The target is 3-deoxy-D-manno-octulosonate 8-phosphate phosphatase KdsC.

Target sequence: MIKLILLDVDGTLTDGGIYRGNDGIELKKFNVKDGYAIVYAQKIGINFGIITGRKSELVKIRAEELKMKYIYQGISEKTLVLKEIIKITSLKKEEIAYMGDDLNDLNIMKEVGLKGAPKDAAREIKETADFISSKKGGYGAVREFIEFIIKKENKWEEFLKNVK

Starting minibinder sequence: SLVEVVIRFIEEDIDDLEEIISDLENTKRKLKEVLKRGLKSEEDKRLARRYRYEVRFLKGMIDYVKREIKKLFELLIVVIKAS

All structures and outcomes here are computed rather than measured, with effects on binding predicted by scoring modelled interfaces.

## Round 1: D13I+M61F

Problem: How does the starting design, our first parent, respond to D13I in helix 1 and M61F in helix 2?

Solution: Predicted affinity falls, so the parent stays. Binder Ile13 gives up a salt bridge to target Lys29 and rests on target Val32, while binder Glu12 takes over the bridge. Binder Phe61 adds target Val32 and Lys33 to its contacts, but binder Asp16 loses its hold on target Asn31 and Val32. The new packing may come at that neighbor's expense.

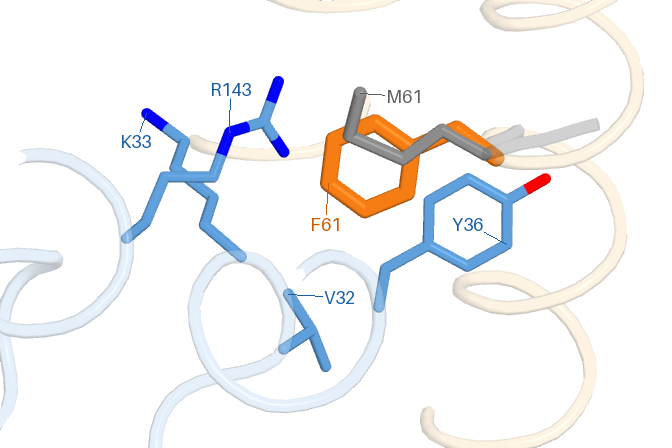
M61F beside target Val32, Lys33, Tyr36 and Arg143, with the old side chain gray, the new one orange and the target's residues blue. These views use one predicted model apiece and draw its polar contacts as dashes; the text counts only contacts that most of the models share.

## Round 2: L2I+D13I+R49Y+L72Y

Problem: What comes of two isoleucines and two tyrosines, L2I+D13I+R49Y+L72Y?

Solution: The variant is far inferior by the score. Binder Ile2 misses target Ile25, which leucine reached, and binder Ile13 again trades a salt bridge for packing. Binder Tyr49 hydrogen-bonds to target Lys161 in place of arginine's bridge to target Glu157, while position 72 stays marginal. Several small losses may add up.

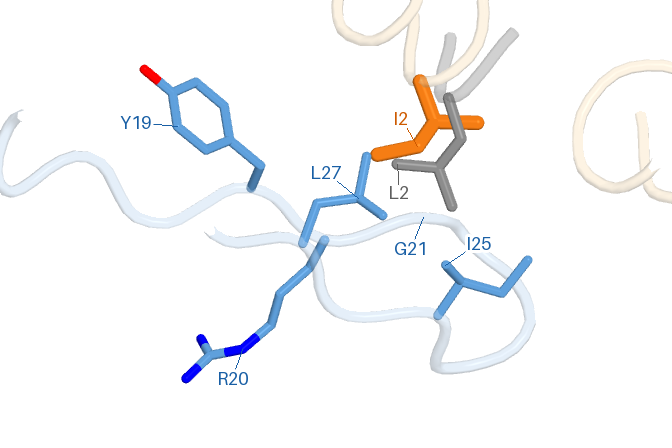
L2I among target Tyr19, Arg20, Gly21, Ile25 and Leu27.

## Round 3: M61I+E68P

Problem: What does M61I+E68P do in helix 2?

Solution: Predicted affinity falls sharply. Binder Pro68 cannot keep glutamate's salt bridge to target Arg62, and binder positions 57 and 61 both lose backbone hydrogen bonds to target Tyr36. Proline probably distorts the helix, though isoleucine may contribute too.

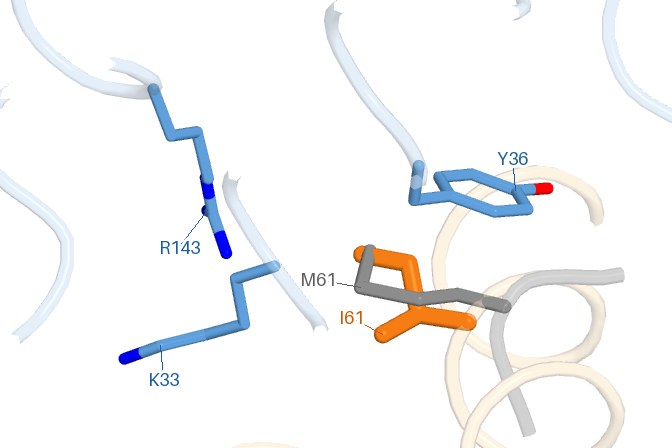
M61I near target Lys33, Tyr36 and Arg143.

## Round 4: D13E+Y64D

Problem: D13E+Y64D lengthens one acid and introduces another. Does it matter?

Solution: Predicted affinity holds about level, and the parent is kept. Binder Glu13 preserves the bridge to target Lys29. Binder Asp64 still touches target Tyr36 but lets go of target Val32 and Gly35. Either the ring is dispensable, or new packing by binder Met61 compensates.

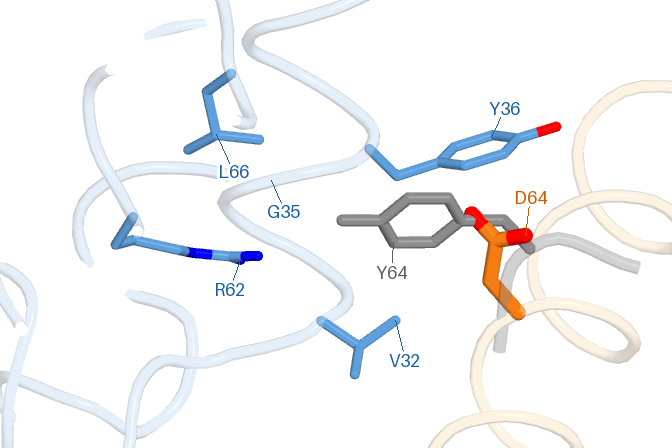
Y64D with target Val32, Gly35, Tyr36 and Arg62.

## Round 5: F9D+Y53D

Problem: What if an aromatic residue in each helix becomes aspartate, F9D+Y53D?

Solution: Predicted affinity falls a long way. Binder Phe9 lay against target Tyr19, Leu27, Lys28 and Lys29, and aspartate reaches only the last. Binder Asp53 keeps target Leu160 but loses target Glu157 and Lys161. Short, charged groups seem poor substitutes for rings that cover nonpolar surface, including the carbon stems of lysines.

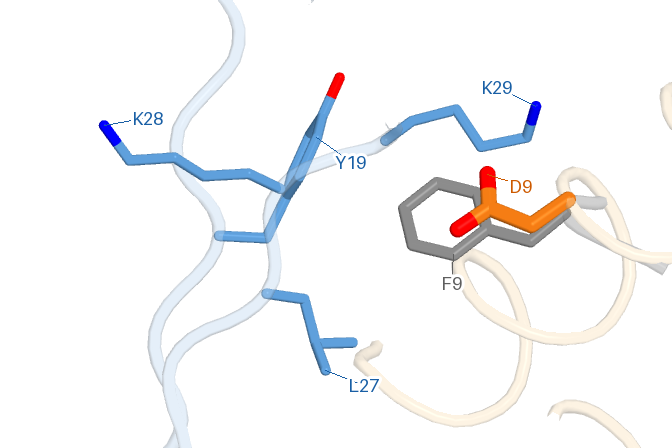
F9D facing target Tyr19, Leu27, Lys28 and Lys29.

## Round 6: D16E+E54R

Problem: How do a longer acid and a charge reversal, D16E+E54R, fare?

Solution: The variant roughly ties by the score and is not adopted. Binder Glu16 reproduces aspartate's hydrogen bond to target Asn31 and salt bridge to target Lys33. Binder position 54 only grazes target Trp156 and Leu160 either way, which may be why its charge matters little.

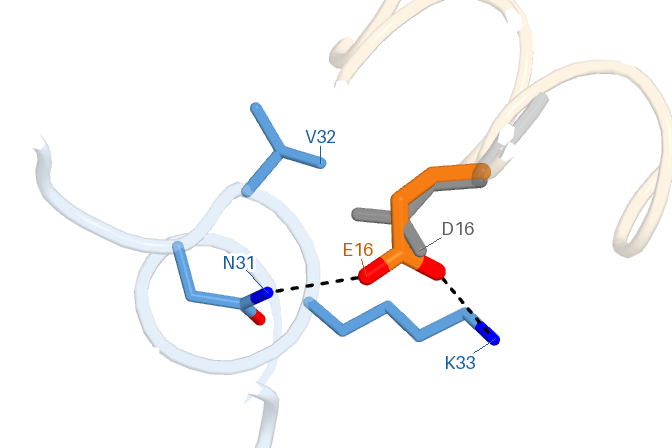
D16E alongside target Asn31, Val32 and Lys33.

## Round 7: F9W+D16Y

Problem: What happens when F9W+D16Y adds bulk to helix 1?

Solution: The result is inferior by the score. Binder Trp9 meets the same target residues as phenylalanine. Binder Tyr16 gains a hydrogen bond to target Arg143 but forfeits the polar links to target Asn31 and Lys33, and binder Glu19 and Ile20 also lose that lysine. The contacts point toward D16Y, although it is not tested alone.

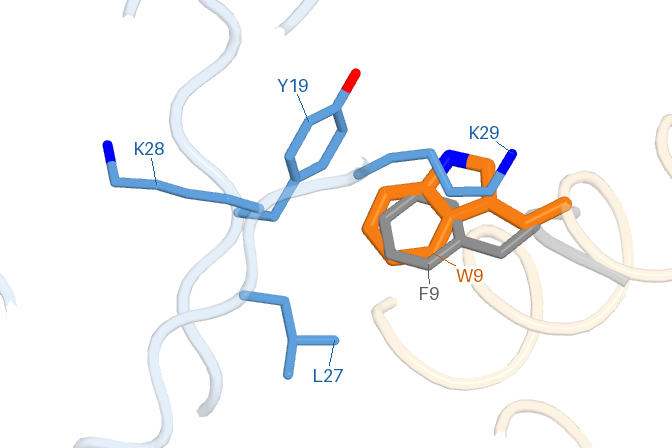
F9W against target Tyr19, Leu27, Lys28 and Lys29.

## Round 8: F9D+E12D+D16T+E19M

Problem: What follows from F9D+E12D+D16T+E19M, all along one face of helix 1?

Solution: Predicted affinity falls steeply. The binder can no longer be placed reliably, so there are no new contacts to read. In the parent, these positions supply the ring against target Tyr19 and polar links to target Tyr139, Asn31 and Lys33. Changing them together probably leaves the helix too little to hold.

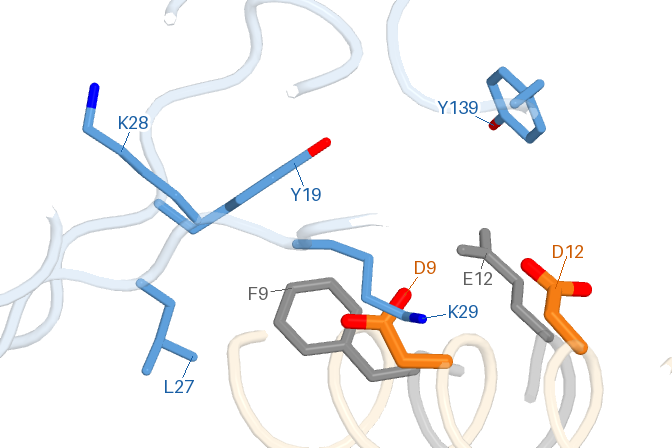
F9D+E12D with target Tyr19, Leu27, Lys29 and Tyr139.

## Round 9: R49Y+M61W+Y64V+A82R

Problem: How does helix 2 respond to R49Y+M61W+Y64V+A82R?

Solution: By the score, this design is far inferior. Binder Trp61 spreads onto target Lys33 and Arg143 but loses the backbone hydrogen bond to target Tyr36. Binder Tyr49 drops the bridge to target Glu157, and binder Val64 misses target Gly35. A new salt bridge from binder Arg82 to target Asp23 apparently cannot make up the difference.

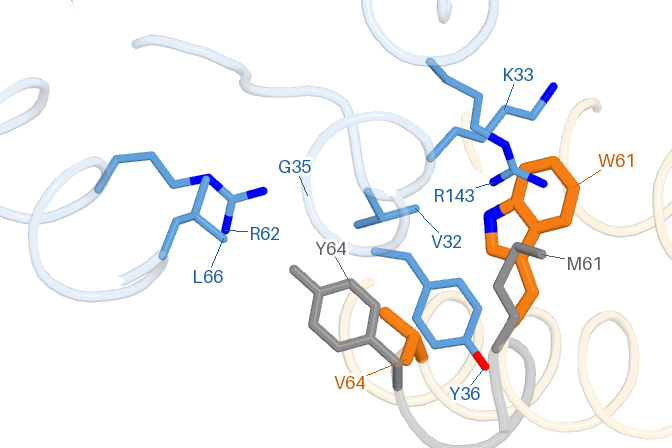
M61W+Y64V near target Lys33, Gly35, Tyr36 and Arg143.

## Round 10: D23E+M61E

Problem: What does a new glutamate in each helix, D23E+M61E, bring?

Solution: Predicted affinity rises, and this becomes the parent. Binder Glu61 keeps methionine's packing and backbone hydrogen bond with target Tyr36 and adds a salt bridge to target Arg143. Binder Glu23 merely brushes target Lys33, whose bridge to binder Asp16 disappears. Pairing with the arginine is the likelier source of the gain, though the two mutations are not separated.

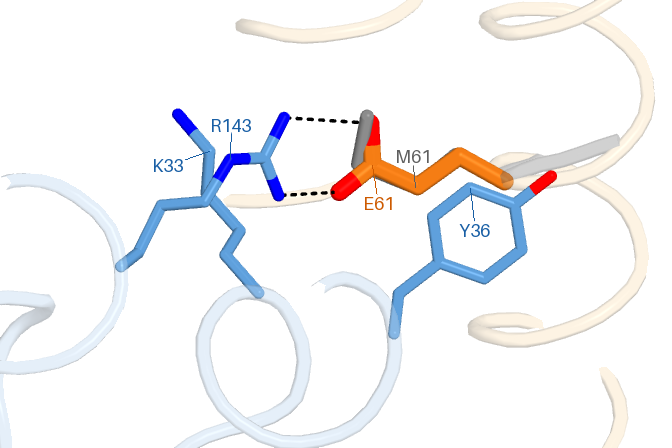
M61E beside target Lys33, Tyr36 and Arg143.

## Round 11: E19W+G60L

Problem: Where do the larger side chains of E19W+G60L take the new parent?

Solution: There is a large fall in predicted affinity. Binder Trp19 abandons the bridge to target Lys33, which returns to binder Asp16, and finds no lasting partner. Binder Leu60 presses on target Tyr36, Val163 and Lys164, where glycine hardly made contact. Crowding or the lost charge may outweigh that packing.

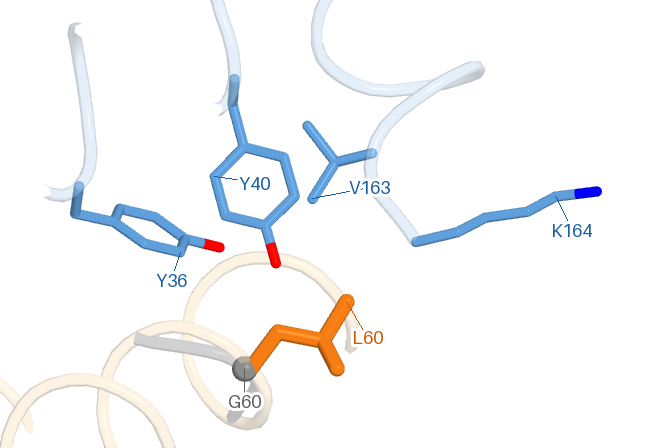
G60L among target Tyr36, Tyr40, Val163 and Lys164.

## Round 12: F9W+T27A+Y53I+K71Q

Problem: What is the net effect of F9W+T27A+Y53I+K71Q across both helices?

Solution: It is far inferior to the parent by the score. Binder Trp9 retains phenylalanine's partners, and binder position 27 has no stable contact either way. Binder Ile53 and Arg49 both lose target Glu157, while binder Gln71 gives up the salt bridge to target Glu65. The helix 2 mutations look the more costly.

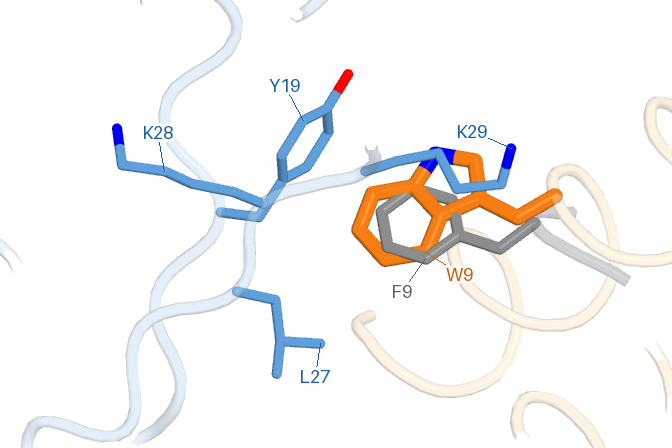
F9W next to target Tyr19, Leu27, Lys28 and Lys29.

## Round 13: L2Y+A82Y

Problem: What about a tyrosine near each end of the binder, L2Y+A82Y?

Solution: Predicted affinity falls. Binder Tyr2 hydrogen-bonds to target Asp23 and the backbone of target Gly21 and Ile25, but loses leucine's packing on target Tyr19. Binder Leu75 parts from target Leu27, and binder Tyr82 finds no partner. Hydrogen bonds to a loop must compete with water, so they may not repay lost nonpolar contact.

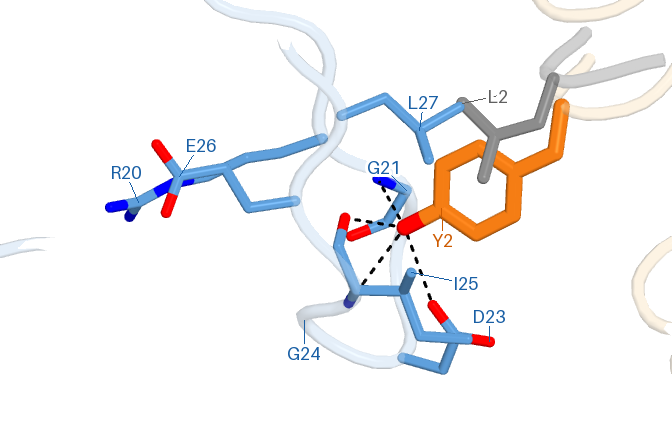
L2Y by target Gly21, Asp23, Ile25 and Leu27.

## Round 14: D16Y+E54M+F57M+L75F

Problem: How does D16Y+E54M+F57M+L75F compare with the parent?

Solution: Predicted affinity falls heavily. Binder Met57 keeps target Leu160 and Val163 but lacks the ring's packing on target Tyr36, Arg143 and Phe159. Binder Tyr16 again loses the hydrogen bond to target Asn31, and binder Met54 only skims target Leu160. These losses plausibly outweigh binder Phe75's added reach to target Ile25.

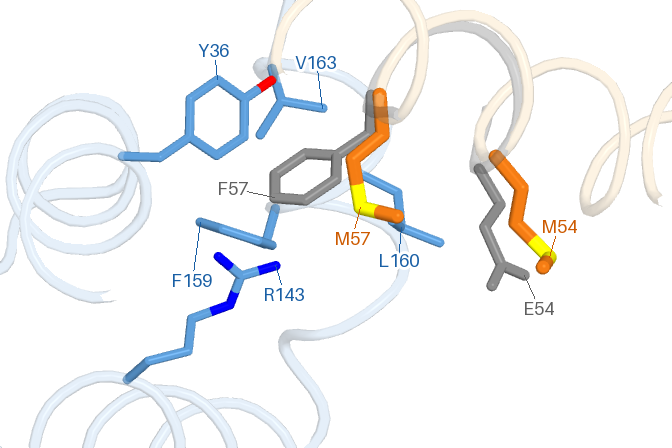
E54M+F57M with target Tyr36, Arg143, Phe159, Leu160 and Val163.

## Round 15: F9W+Y53W+Y64F+V65A

Problem: What results from three ring swaps and a trimmed valine, F9W+Y53W+Y64F+V65A?

Solution: The variant is superior by the score, and all four mutations enter the parent. Each new ring keeps its predecessor's partners, while binder Ala65 draws back from target Val32. Binder Arg56 gains target Val163, but binder Arg49 loses its salt bridge. The contacts do not clearly explain the gain, though tryptophans may cover the same patches more fully.

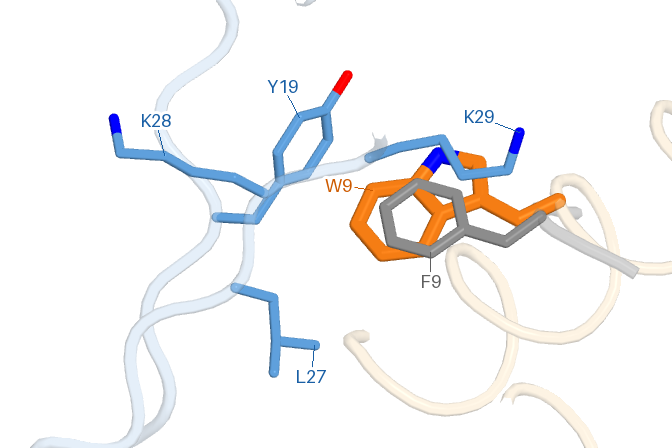
F9W alongside target Tyr19, Leu27, Lys28 and Lys29.

## Round 16: S1G+W53L+G60A+E61Y

Problem: How does this parent take S1G+W53L+G60A+E61Y?

Solution: Its predicted affinity falls sharply. Binder Tyr61 replaces the salt bridge to target Arg143 with a hydrogen bond and packing, and binder Phe57 loses that arginine. Binder Leu53 misses target Leu160, binder Ala60 settles against target Tyr36, and the first residue stays unengaged. The lost charge pair and ring are the likeliest causes.

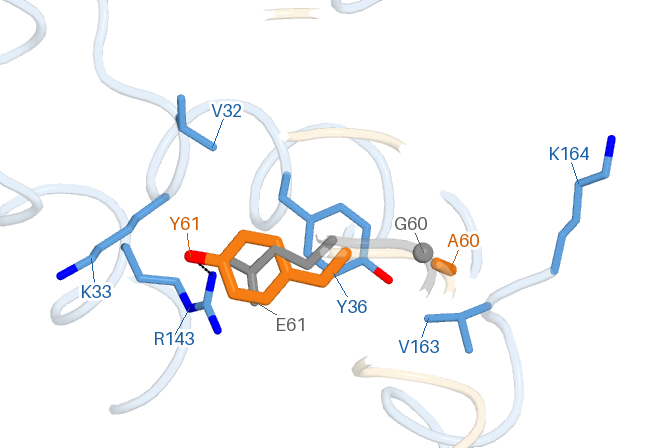
G60A+E61Y near target Lys33, Tyr36, Arg143 and Val163.

## Round 17: F64T+L75W

Problem: What if F64T+L75W removes one ring from helix 2 and adds another?

Solution: Predicted affinity is essentially unchanged, so the parent stands. Binder Thr64 keeps target Val32 but loses target Gly35 and Tyr36. Binder Trp75 rests on target Leu27, as leucine did. Together with round 4, this suggests that position 64 can manage without a ring.

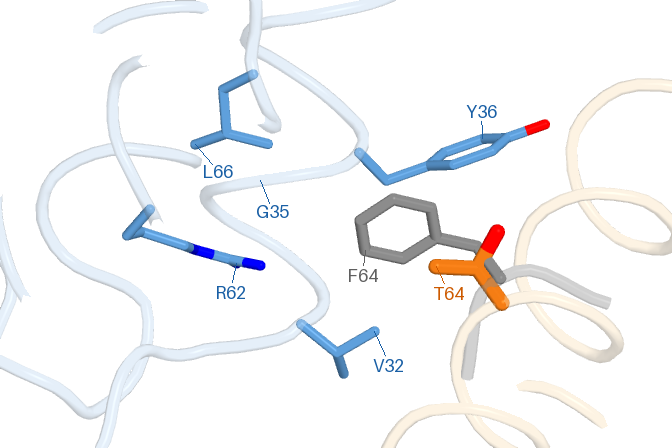
F64T facing target Val32, Gly35 and Tyr36.

## Round 18: D16E+A65Y

Problem: Does enlarging a residue in each helix, D16E+A65Y, change anything?

Solution: Variant and parent are about even by the score, and the parent stays. Binder Glu16 bridges to target Lys33, and binder Tyr65 covers target Val32 and Lys33, where the shorter residues made scant contact. Binder Glu19 and Glu68, however, lose their bridges to target Lys33 and Arg62. The gains and losses appear to cancel.

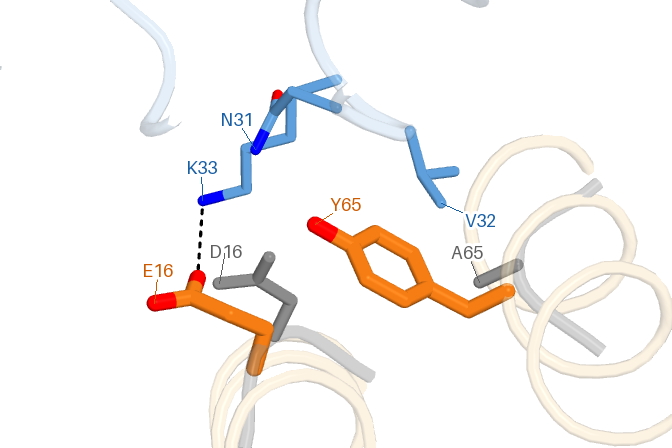
D16E+A65Y beside target Asn31, Val32 and Lys33.

## What KdsC wants from a binder

The best design by prediction comes from round 15 and carries F9W+D23E+Y53W+M61E+Y64F+V65A relative to the start.

Final sequence: SLVEVVIRWIEEDIDDLEEIISELENTKRKLKEVLKRGLKSEEDKRLARRYRWEVRFLKGEIDFAKREIKKLFELLIVVIKAS

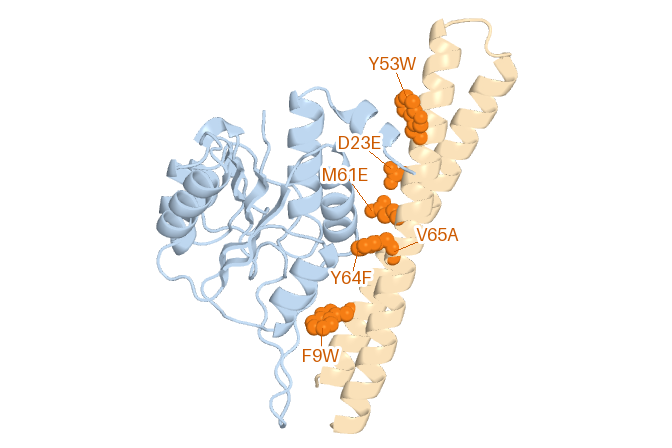
The whole final complex, with the target pale blue, the binder pale orange and side chains that differ from the start as orange spheres.

Every round combines mutations, so preferences at single positions are inferences. The predictions favor three aromatic anchors: binder position 9 on the target's Tyr19 and Leu27 to Lys29, position 53 on its Glu157, Leu160 and Lys161, and position 57 among its Tyr36, Phe159, Leu160 and Val163. The best design uses tryptophan, tryptophan and phenylalanine, although Trp9 also appears in two inferior variants. Binder Leu2 adds nonpolar cover around target Tyr19.

Around these anchors, the predictions favor matched charges. Glutamate suits binder position 61, opposite target Arg143, whereas every variant with isoleucine or an aromatic residue there is inferior. The best design also keeps acids at binder positions 12, 13, 16 and 19, facing target Tyr139, Lys29, Asn31 and Lys33, and pairs binder Glu68 and Lys71 with target Arg62 and Glu65. Binder positions 54, 64, 65 and 75 look more tolerant.

The predictions argue against replacing the anchor rings with non-aromatic residues, stripping the acids from helix 1, enlarging binder Gly60 or putting proline at position 68. Extra contacts often fail to raise predicted affinity when existing packing or salt bridges are lost along the way.